Biochemist: The target is small ribosomal subunit protein uS9 from Planctomycetota.

Target sequence: MVAVKKDKINGDALGTGRRKSSIARVRVRAGSGKVTINRKPLEAYFVNDQDREAIVQTLESCSVREAVDVLVRVHGGGTTGQAGAVRMGLARALVSFNEEHFHTLRDGDFLTRDSRMKERKKPGLRGARRGVQFSKR

Starting minibinder sequence: SELIRMLRREIHRLDMLAIGVSNEIEETVGRKKAGIDPAARARRLAALFARMEELWDMADETDERLEAAQ

Folding the sequences together gives this model.
């Protein structure tokens, strides 16, 4: 039995990726290898071989190229940036699909440790809170 | 055109929120803090996945409205 898991969320594994101004929402579900980007087949949307290969290599790294179907909505940026966003979102979705993919994808550099992911860069909102309760007076 | 601009801003905002949730999922899966209770980790992941699905449902509905308005 393959380690397909637990449902994760109603059957689709989700991942969001970003590269520069491109943002991709990627859904992965069990299937036969179909990849659809913005309602077009992969080959029709990404005509440049390098952009398509970035996506195909991600699937092949987990040996799921013909075991899952992928649906993507991607916005912003140019085609190469969109391909990068899709690659990252797909990697994240594959981890959601089966946690065992985490090590393979991390070691192959498909999961970037983006430092601005979480934040702290911003300061806390100080000052105001206390007045929180001062509204009547 | 004004409706279209509002819908595009809303999609972008929802996408940025989903990126944050994806970051938290990746951190939780990678066991960012060793020693965390496995049951608490599982509950955290389930909540993060549910939140992401909710954000994406809203973004998909907004995309449909944007397509209809164009």
């Amino acid at each position: 039995m393959v380690a397909v898991k637990k449902d994760k969320i109603n059957g689709d594994a989700l991942g969001t990726g970003r590269r520069k101004s491109s943002i991709a929402r990627v859904r992965v579900r069990a299937g036969s290898g179909k990849v659809t980007i913005n309602r077009k087949p992969l080959e029709a949307y990404f005509v440049n071989d390098q952009d398509r290969e970035a996506i195909v290599q991600t699937l092949e790294s987990c040996s799921v190229r013909e075991a899952v179907d992928v649906l993507v909505r991607v916005h912003g940026g140019g085609t190469t940036g969109q391909a990068g966003a899709v690659r990252m979102g797909l990697a994240r979705a594959l981890v959601s699909f089966n946690e065992e993919h985490f090590h393979t994808l991390r070691d192959g550099d498909f999961l970037t440790r983006d430092s601005r992911m979480k934040e702290r860069k911003k300061p806390g909102l100080r000052g105001a809170r206390r007045g929180v309760q001062f509204s009547k007076r | 055109s004004e409706l279209i601009r509002m819908l595009r801003r809303e999609i972008h905002r929802l996408d940025m929120l989903a990126i944050g949730v994806s970051n938290e999922i990746e951190e939780t899966v990678g066991r960012k803090k060793a020693g965390i209770d496995p049951a608490a980790r599982a509950r955290r992941l389930a909540a993060l996945f549910a939140r992401m699905e909710e954000l994406w449902d809203m973004a998909d509905e907004t995309d449909e409205r944007l397509e209809a308005a164009q």

Structural biologist: All the structures and outcomes here come from computation, not from experiment.

Biochemist: The first mutant changes the binder's Ala18 to Val and Glu26 to Leu, both in helix 1. What do the original residues touch?

Structural biologist: Ala18 grazes the target's Thr16, and Glu26 forms a salt bridge with its Arg92. The modelled interface improves, and this becomes the template. Val18 rests against Thr16, while Leu26 lies on the target's Phe102 and Leu111. The binder's Asp63 also gains contact with the target's His75, though its Trp56 loses a hydrogen bond to Thr16. Added nonpolar packing probably outweighs the losses, but either replacement could be responsible.

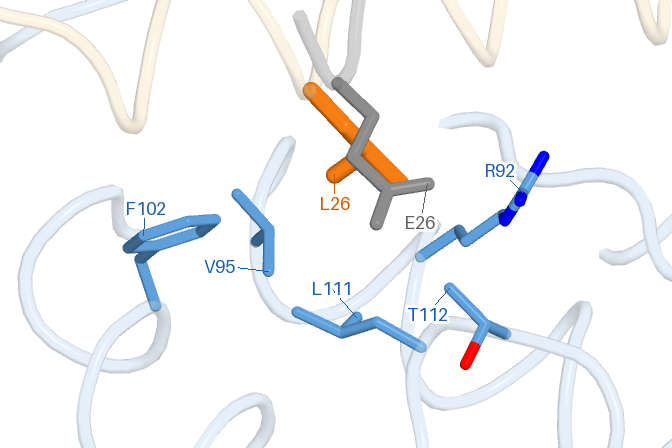
Glu26 to Leu near the target's Arg92, Phe102 and Leu111, with the old side chain gray, the new one orange and target residues blue. The close-ups each come from a single predicted structure, whose polar contacts are dashed; the text goes by what most predictions agree on, which may be fewer bonds.

Biochemist: What about Asn23 to Thr, in the same helix?

Structural biologist: Asn23 hydrogen-bonds to the target's Arg92. The replacement is expected to hurt badly, and no reliable binding arrangement emerges. With no new contacts to inspect, I can only suggest that the shorter, branched threonine fails to reach the arginine.

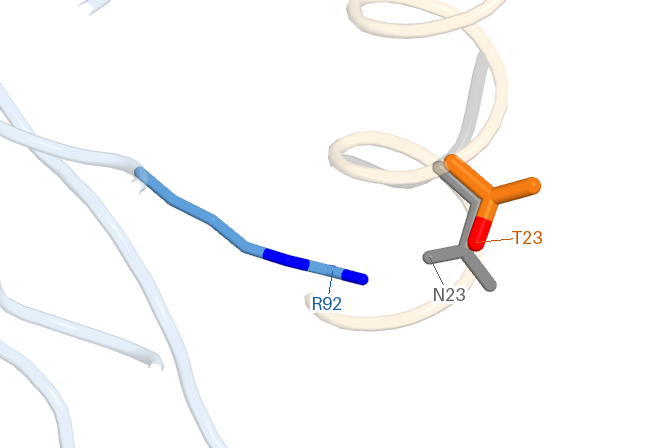
Asn23 to Thr beside the target's Arg92, with the mutant laid onto the template's pose.

Biochemist: Suppose Asp15 and Asp63 both go to Glu.

Structural biologist: Asp15, in helix 1, touches the target's Ile23 and pairs with its Arg25. Asp63, in helix 2, pairs with Arg25 and Arg73 and hydrogen-bonds to His75. This mutant is a far poorer predicted binder, with no trustworthy placement on the target. The charges are preserved, so the extra length may be the trouble, at one position or both.

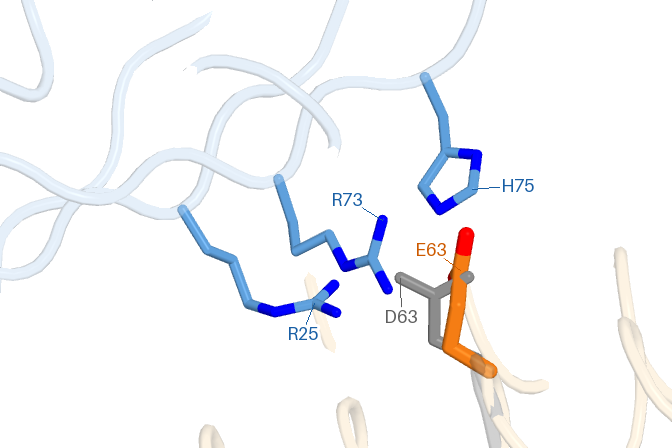
Asp63 to Glu near the target's Arg25, Arg73 and His75, with the mutant overlaid on the template's pose.

Biochemist: And Ile19 to Tyr?

Structural biologist: Ile19 sits in helix 1 against the target's Arg18 and Ile23. The modelled interface improves greatly, and Tyr19 is carried forward. It leaves Ile23 and spreads over the target's Thr16, Gly17, Arg18 and Met88. A broad ring likely suits this surface, since glycine leaves the backbone exposed for something flat to lie on.

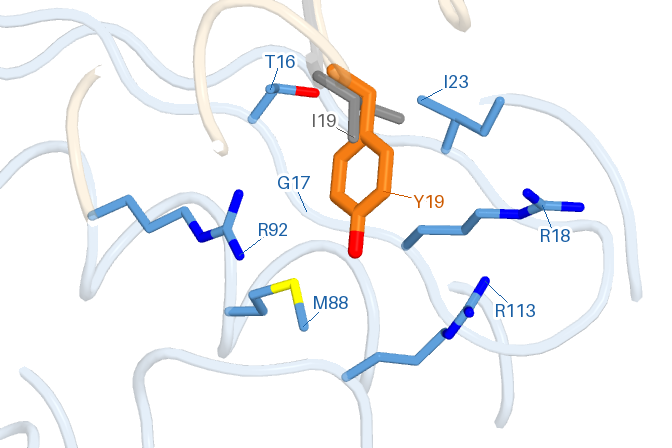
Ile19 to Tyr among the target's Thr16, Gly17, Arg18, Ile23 and Met88.

Biochemist: How does Leu26 to Gln fare together with Glu67 to Pro?

Structural biologist: Leu26 covers the target's Phe102 and Leu111, and Glu67, near the end of helix 2, forms salt bridges with its Arg39 and Arg73. The mutant is expected to be a much weaker binder. It docks differently, with Gln26 against the target's Ser21 and Pro67 making no lasting contact. Losing a nonpolar anchor, losing the charge and straining the helix with proline could all contribute.

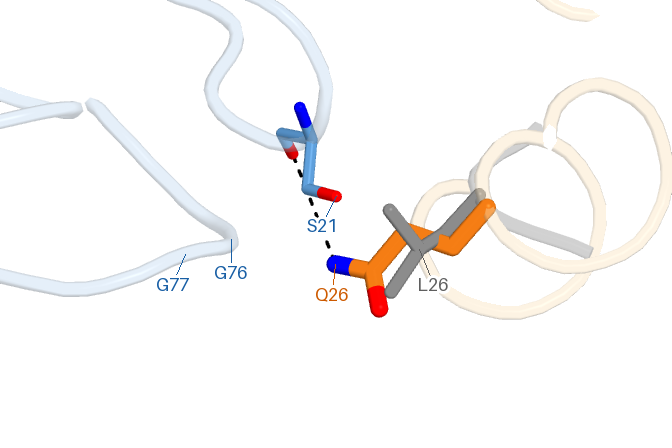
Leu26 to Gln near the target's Ser21, Gly76 and Gly77, with the template laid onto the mutant's pose.

Biochemist: What if Leu26 to Gln comes with Glu67 to Asp instead?

Structural biologist: The same nonpolar patch and arginines are at stake. The modelled interface deteriorates sharply, again with a different docking. Gln26 hydrogen-bonds to the target's Ser21 and touches Gly76, while Asp67 finds no steady partner. So proline is not needed for such a drop. The shared glutamine is a suspect, but aspartate may also be too short to replace Glu67.

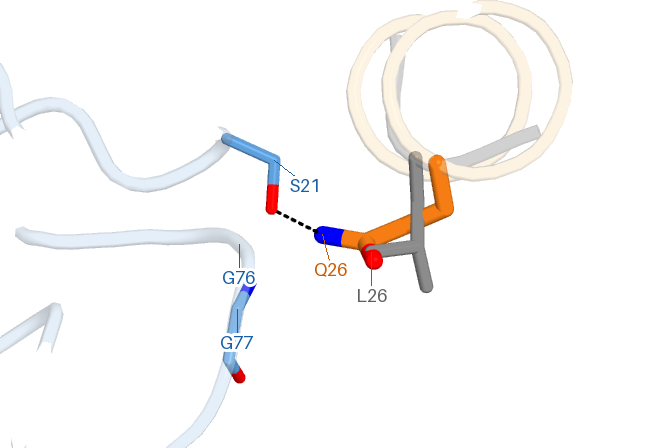
Leu26 to Gln beside the target's Ser21 and Gly76, with the template overlaid on the mutant's pose.

Biochemist: What does Asp15 to Asn do?

Structural biologist: Asp15 has its contact with the target's Ile23 and its salt bridge to Arg25. The modelled interface is essentially unchanged, so the template stays. Asn15 still touches Ile23 and now hydrogen-bonds to Arg25. A polar group of this size seems sufficient, even uncharged.

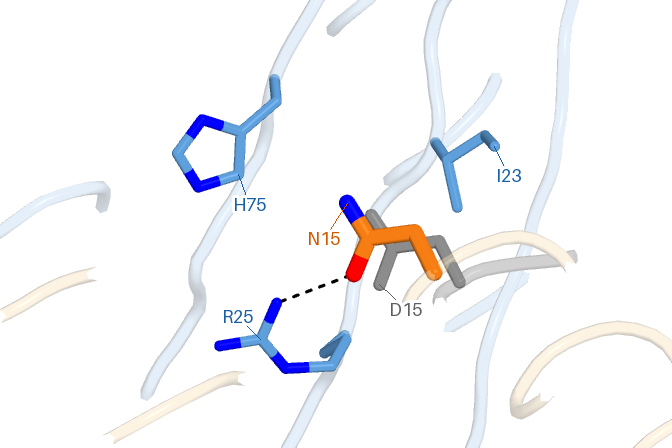
Asp15 to Asn near the target's Ile23, Arg25 and His75.

Biochemist: Take Leu45 to Ala with Glu61 to Asp, both in helix 2.

Structural biologist: Neither original residue consistently touches the target. The pair is expected to make little difference, and the new residues also stay clear. The binder does shift: Leu26 gains contact with the target's Arg92, while the binder's Val18, Ser22 and Val29 lose their contacts with Thr16, Arg92 and Phe102, respectively. The interface apparently tolerates that adjustment.

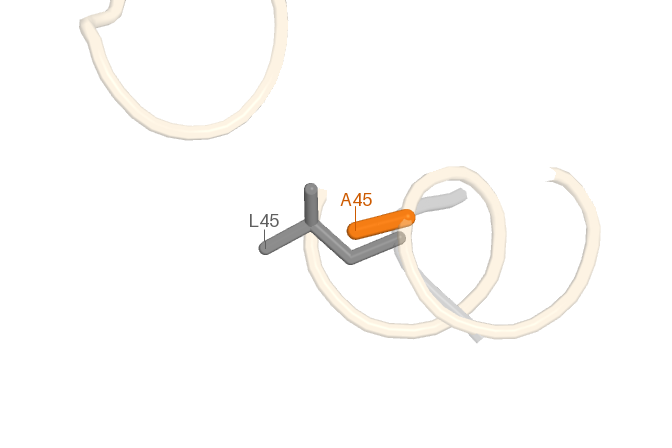
Leu45 to Ala, with the template laid onto the mutant's pose and no target residue close enough to draw.

Biochemist: And His12 to Asn, in helix 1?

Structural biologist: His12 only brushes the target's Ile23. The mutant is a comparable predicted binder. Asn12 brushes the same residue, which suggests a peripheral position.

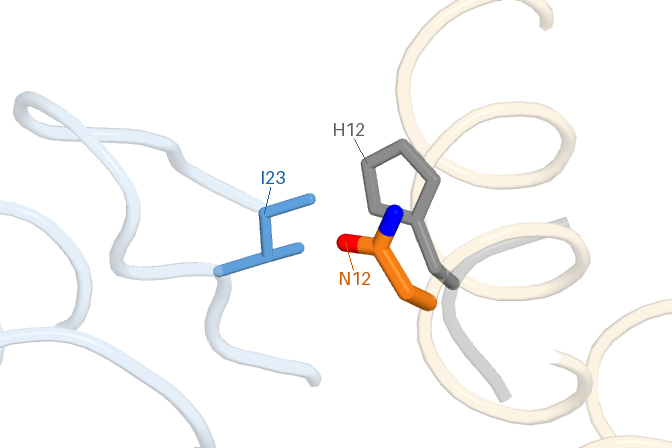
His12 to Asn beside the target's Ile23.

Biochemist: What happens with Ile11 to Val plus Asp57 to Met?

Structural biologist: Ile11, in helix 1, leans on the target's His75, and Asp57, in helix 2, pairs with its Lys8. Together the replacements are expected neither to help nor to hurt. Val11 keeps the His75 contact, and Met57 settles on the target's Ile9. That packing may compensate for the lost salt bridge.

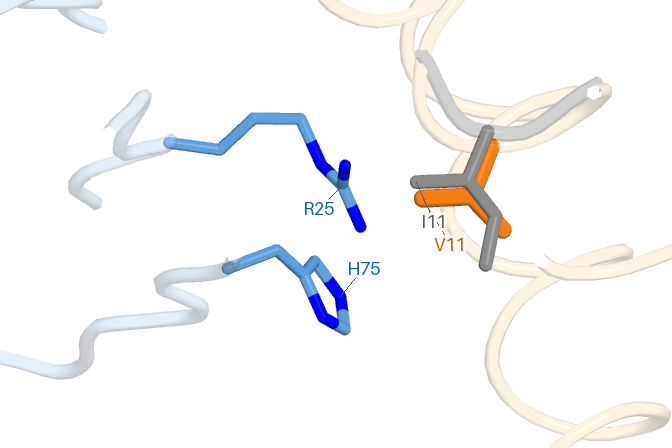
Ile11 to Val near the target's Arg25 and His75.

Biochemist: Now Leu26 to Glu, its original residue, with Trp56 to Phe.

Structural biologist: Leu26 rests on the target's Phe102 and Leu111. Trp56, in helix 2, lies across the target's strands at Leu14, Gly15, Arg25, Val26 and Arg27. This mutant is a poorer predicted binder. Glu26 returns to Arg92, Phe56 touches the same residues as tryptophan, and the binder's Asp57 gains a salt bridge to Arg27. Giving up the leucine packing would fit the earlier mutants, although the smaller ring could also cost something.

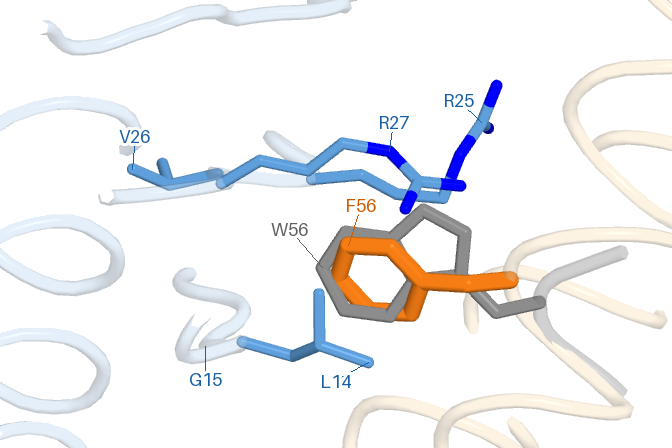
Trp56 to Phe over the target's Leu14, Gly15, Arg25, Val26 and Arg27.

Biochemist: How about Trp56 to Tyr alone?

Structural biologist: Starting from those same strand contacts, the replacement is expected to help, and it joins the template. Tyr56 still lies against the target's Leu14, Arg25 and Arg27, and it hydrogen-bonds to Thr16 and the backbone of Gly15 and Val26. Elsewhere, the binder's Val18 reaches Arg25, Ser22 bonds to the Thr16 backbone and Met52 meets Gly15, while Tyr19 leaves the target's Met88. The likely advantage is a ring whose hydroxyl can satisfy polar groups along the strands.

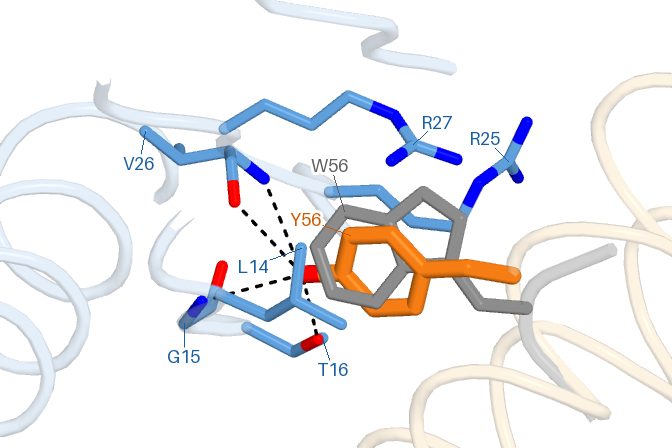
Trp56 to Tyr among the target's Leu14, Gly15, Thr16, Arg25, Val26 and Arg27.

Biochemist: What of Phe49 to Arg, also in helix 2?

Structural biologist: Phe49 sits against the target's Ser96. The modelled interface is about as good as before. Arg49 scarcely reaches Ser96, and the binder's Asp57 loses its salt bridge to the target's Arg27. Neither contact seems essential.

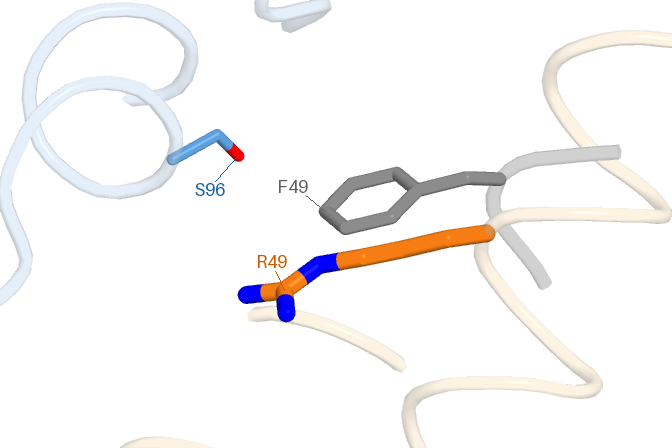
Phe49 to Arg beside the target's Ser96.

Biochemist: And Val18 to Leu?

Structural biologist: Val18 touches the target's Thr16 and Arg25. The mutant is expected to bind about as strongly as the template. Leu18 keeps both partners, Tyr56 gains packing against the target's Val26, and the binder's Ser22 loses its hydrogen bond to Arg92. There seems to be room for a larger side chain, but no net reward.

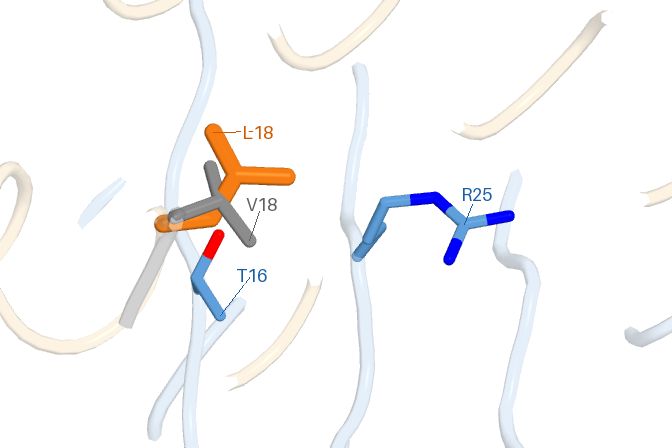
Val18 to Leu near the target's Thr16 and Arg25.

Biochemist: Suppose Phe49 goes to Ser.

Structural biologist: That removes the ring resting on the target's Ser96. The modelled interface holds steady, even though Ser49 has no persistent contact. As with arginine, the implication is that this ring contributes little.

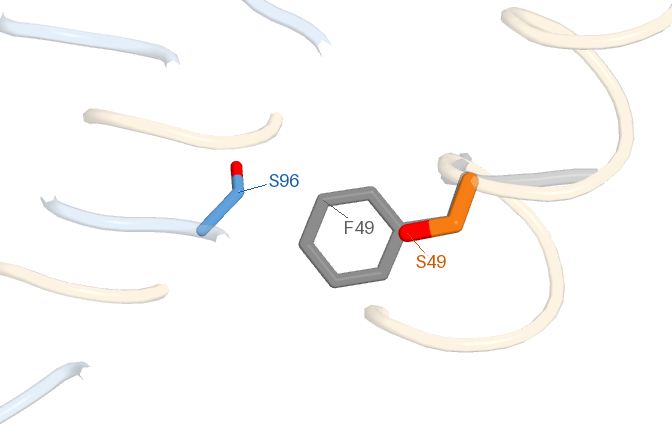
Phe49 to Ser near the target's Ser96.

Biochemist: What about Tyr19 to Glu with Gly30 to Val?

Structural biologist: Tyr19 covers the target's Thr16, Gly17 and Arg18, while Gly30, late in helix 1, just skims its Phe102. The combination is expected to hurt severely. Glu19 forms a salt bridge with Arg18 but leaves Thr16 and Gly17. Val30 presses on Phe102, and Tyr56 gains contact with the target's Val26. Given the earlier gain from tyrosine, losing the ring is the likelier cause, though the valine is not tested alone.

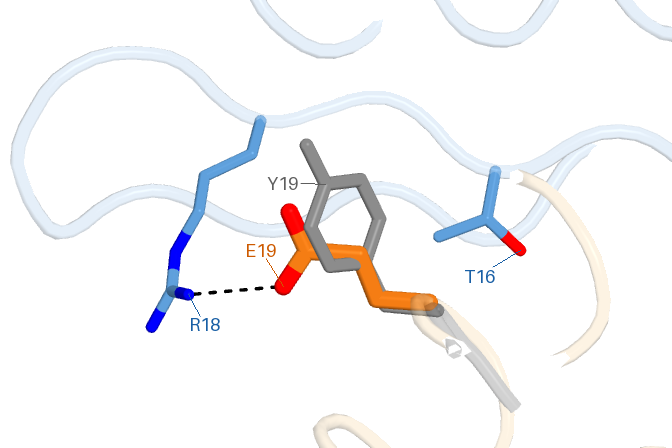
Tyr19 to Glu near the target's Thr16 and Arg18, with the template laid onto the mutant's pose.

Biochemist: How does Glu53 to Val turn out?

Structural biologist: Glu53, in helix 2, lies against the target's Lys8. The mutant is neither a better nor a poorer predicted binder. Val53 touches the target's Leu14 instead, apparently an even trade.

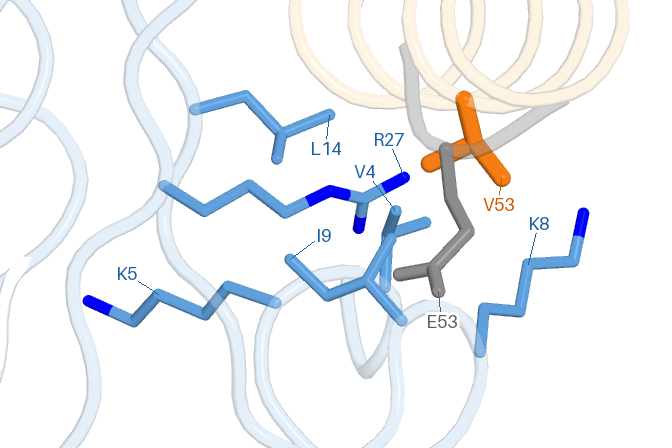
Glu53 to Val near the target's Lys8, Ile9, Leu14 and Arg27.

Biochemist: And Asp15 to Asn combined with Phe49 to Arg?

Structural biologist: Asp15 contacts the target's Ile23 and Arg25, and Phe49 its Ser96. The modelled interface barely changes. Asn15 keeps Ile23 and hydrogen-bonds to Arg25 and His75, Arg49 grazes Ser96 and Glu99, and the binder's Asp57 loses its bridge to Arg27. Replacements tolerated separately seem tolerated together too.

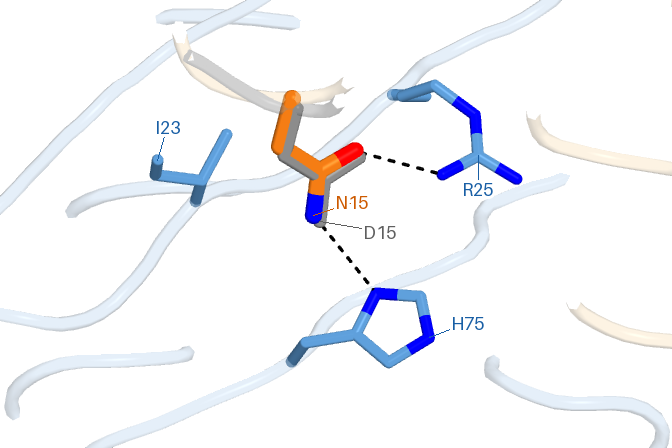
Asp15 to Asn beside the target's Ile23, Arg25 and His75.

Biochemist: Which design comes out best overall?

Structural biologist: The template carrying Ala18 to Val, Ile19 to Tyr, Glu26 to Leu and Trp56 to Tyr. It is a far better predicted binder than the start, and its interface is modelled with confidence.

Final sequence: SELIRMLRREIHRLDMLVYGVSNEILETVGRKKAGIDPAARARRLAALFARMEELYDMADETDERLEAAQ

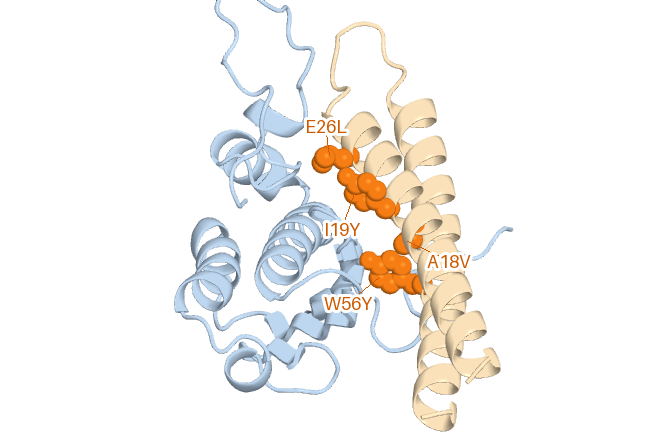
The final complex, with the target pale blue, the binder pale orange and side chains that differ from the start as orange spheres.

Biochemist: So what does this target want from a binder?

Structural biologist: The predictions favor tyrosine at binder position 19, covering the target's Thr16 to Arg18, and at 56, combining packing with hydrogen bonds to the strands. Those gains each come from a single replacement. They also favor leucine at 26, against Phe102 and Leu111, although that evidence comes from paired changes. Valine or leucine serves at 18.

Around these, the best design keeps Asn23 for the target's Arg92, and Asp60, Asp63 and Glu67 for the basic surface formed by Arg25, Arg27, Arg39 and Arg73. Position 15 accepts aspartate or asparagine, and 11, 12, 45, 49, 53, 57 and 61 tolerate the replacements tried.

The predictions argue against threonine at 23 and against lengthening Asp15 and Asp63 together. With less certainty about the individual culprit, they also discourage polar residues at 26, proline or aspartate at 67, and glutamate at 19. Although this target is rich in arginine, the mutants that trade packing at 19 or 26 for a salt bridge are expected to be weaker binders.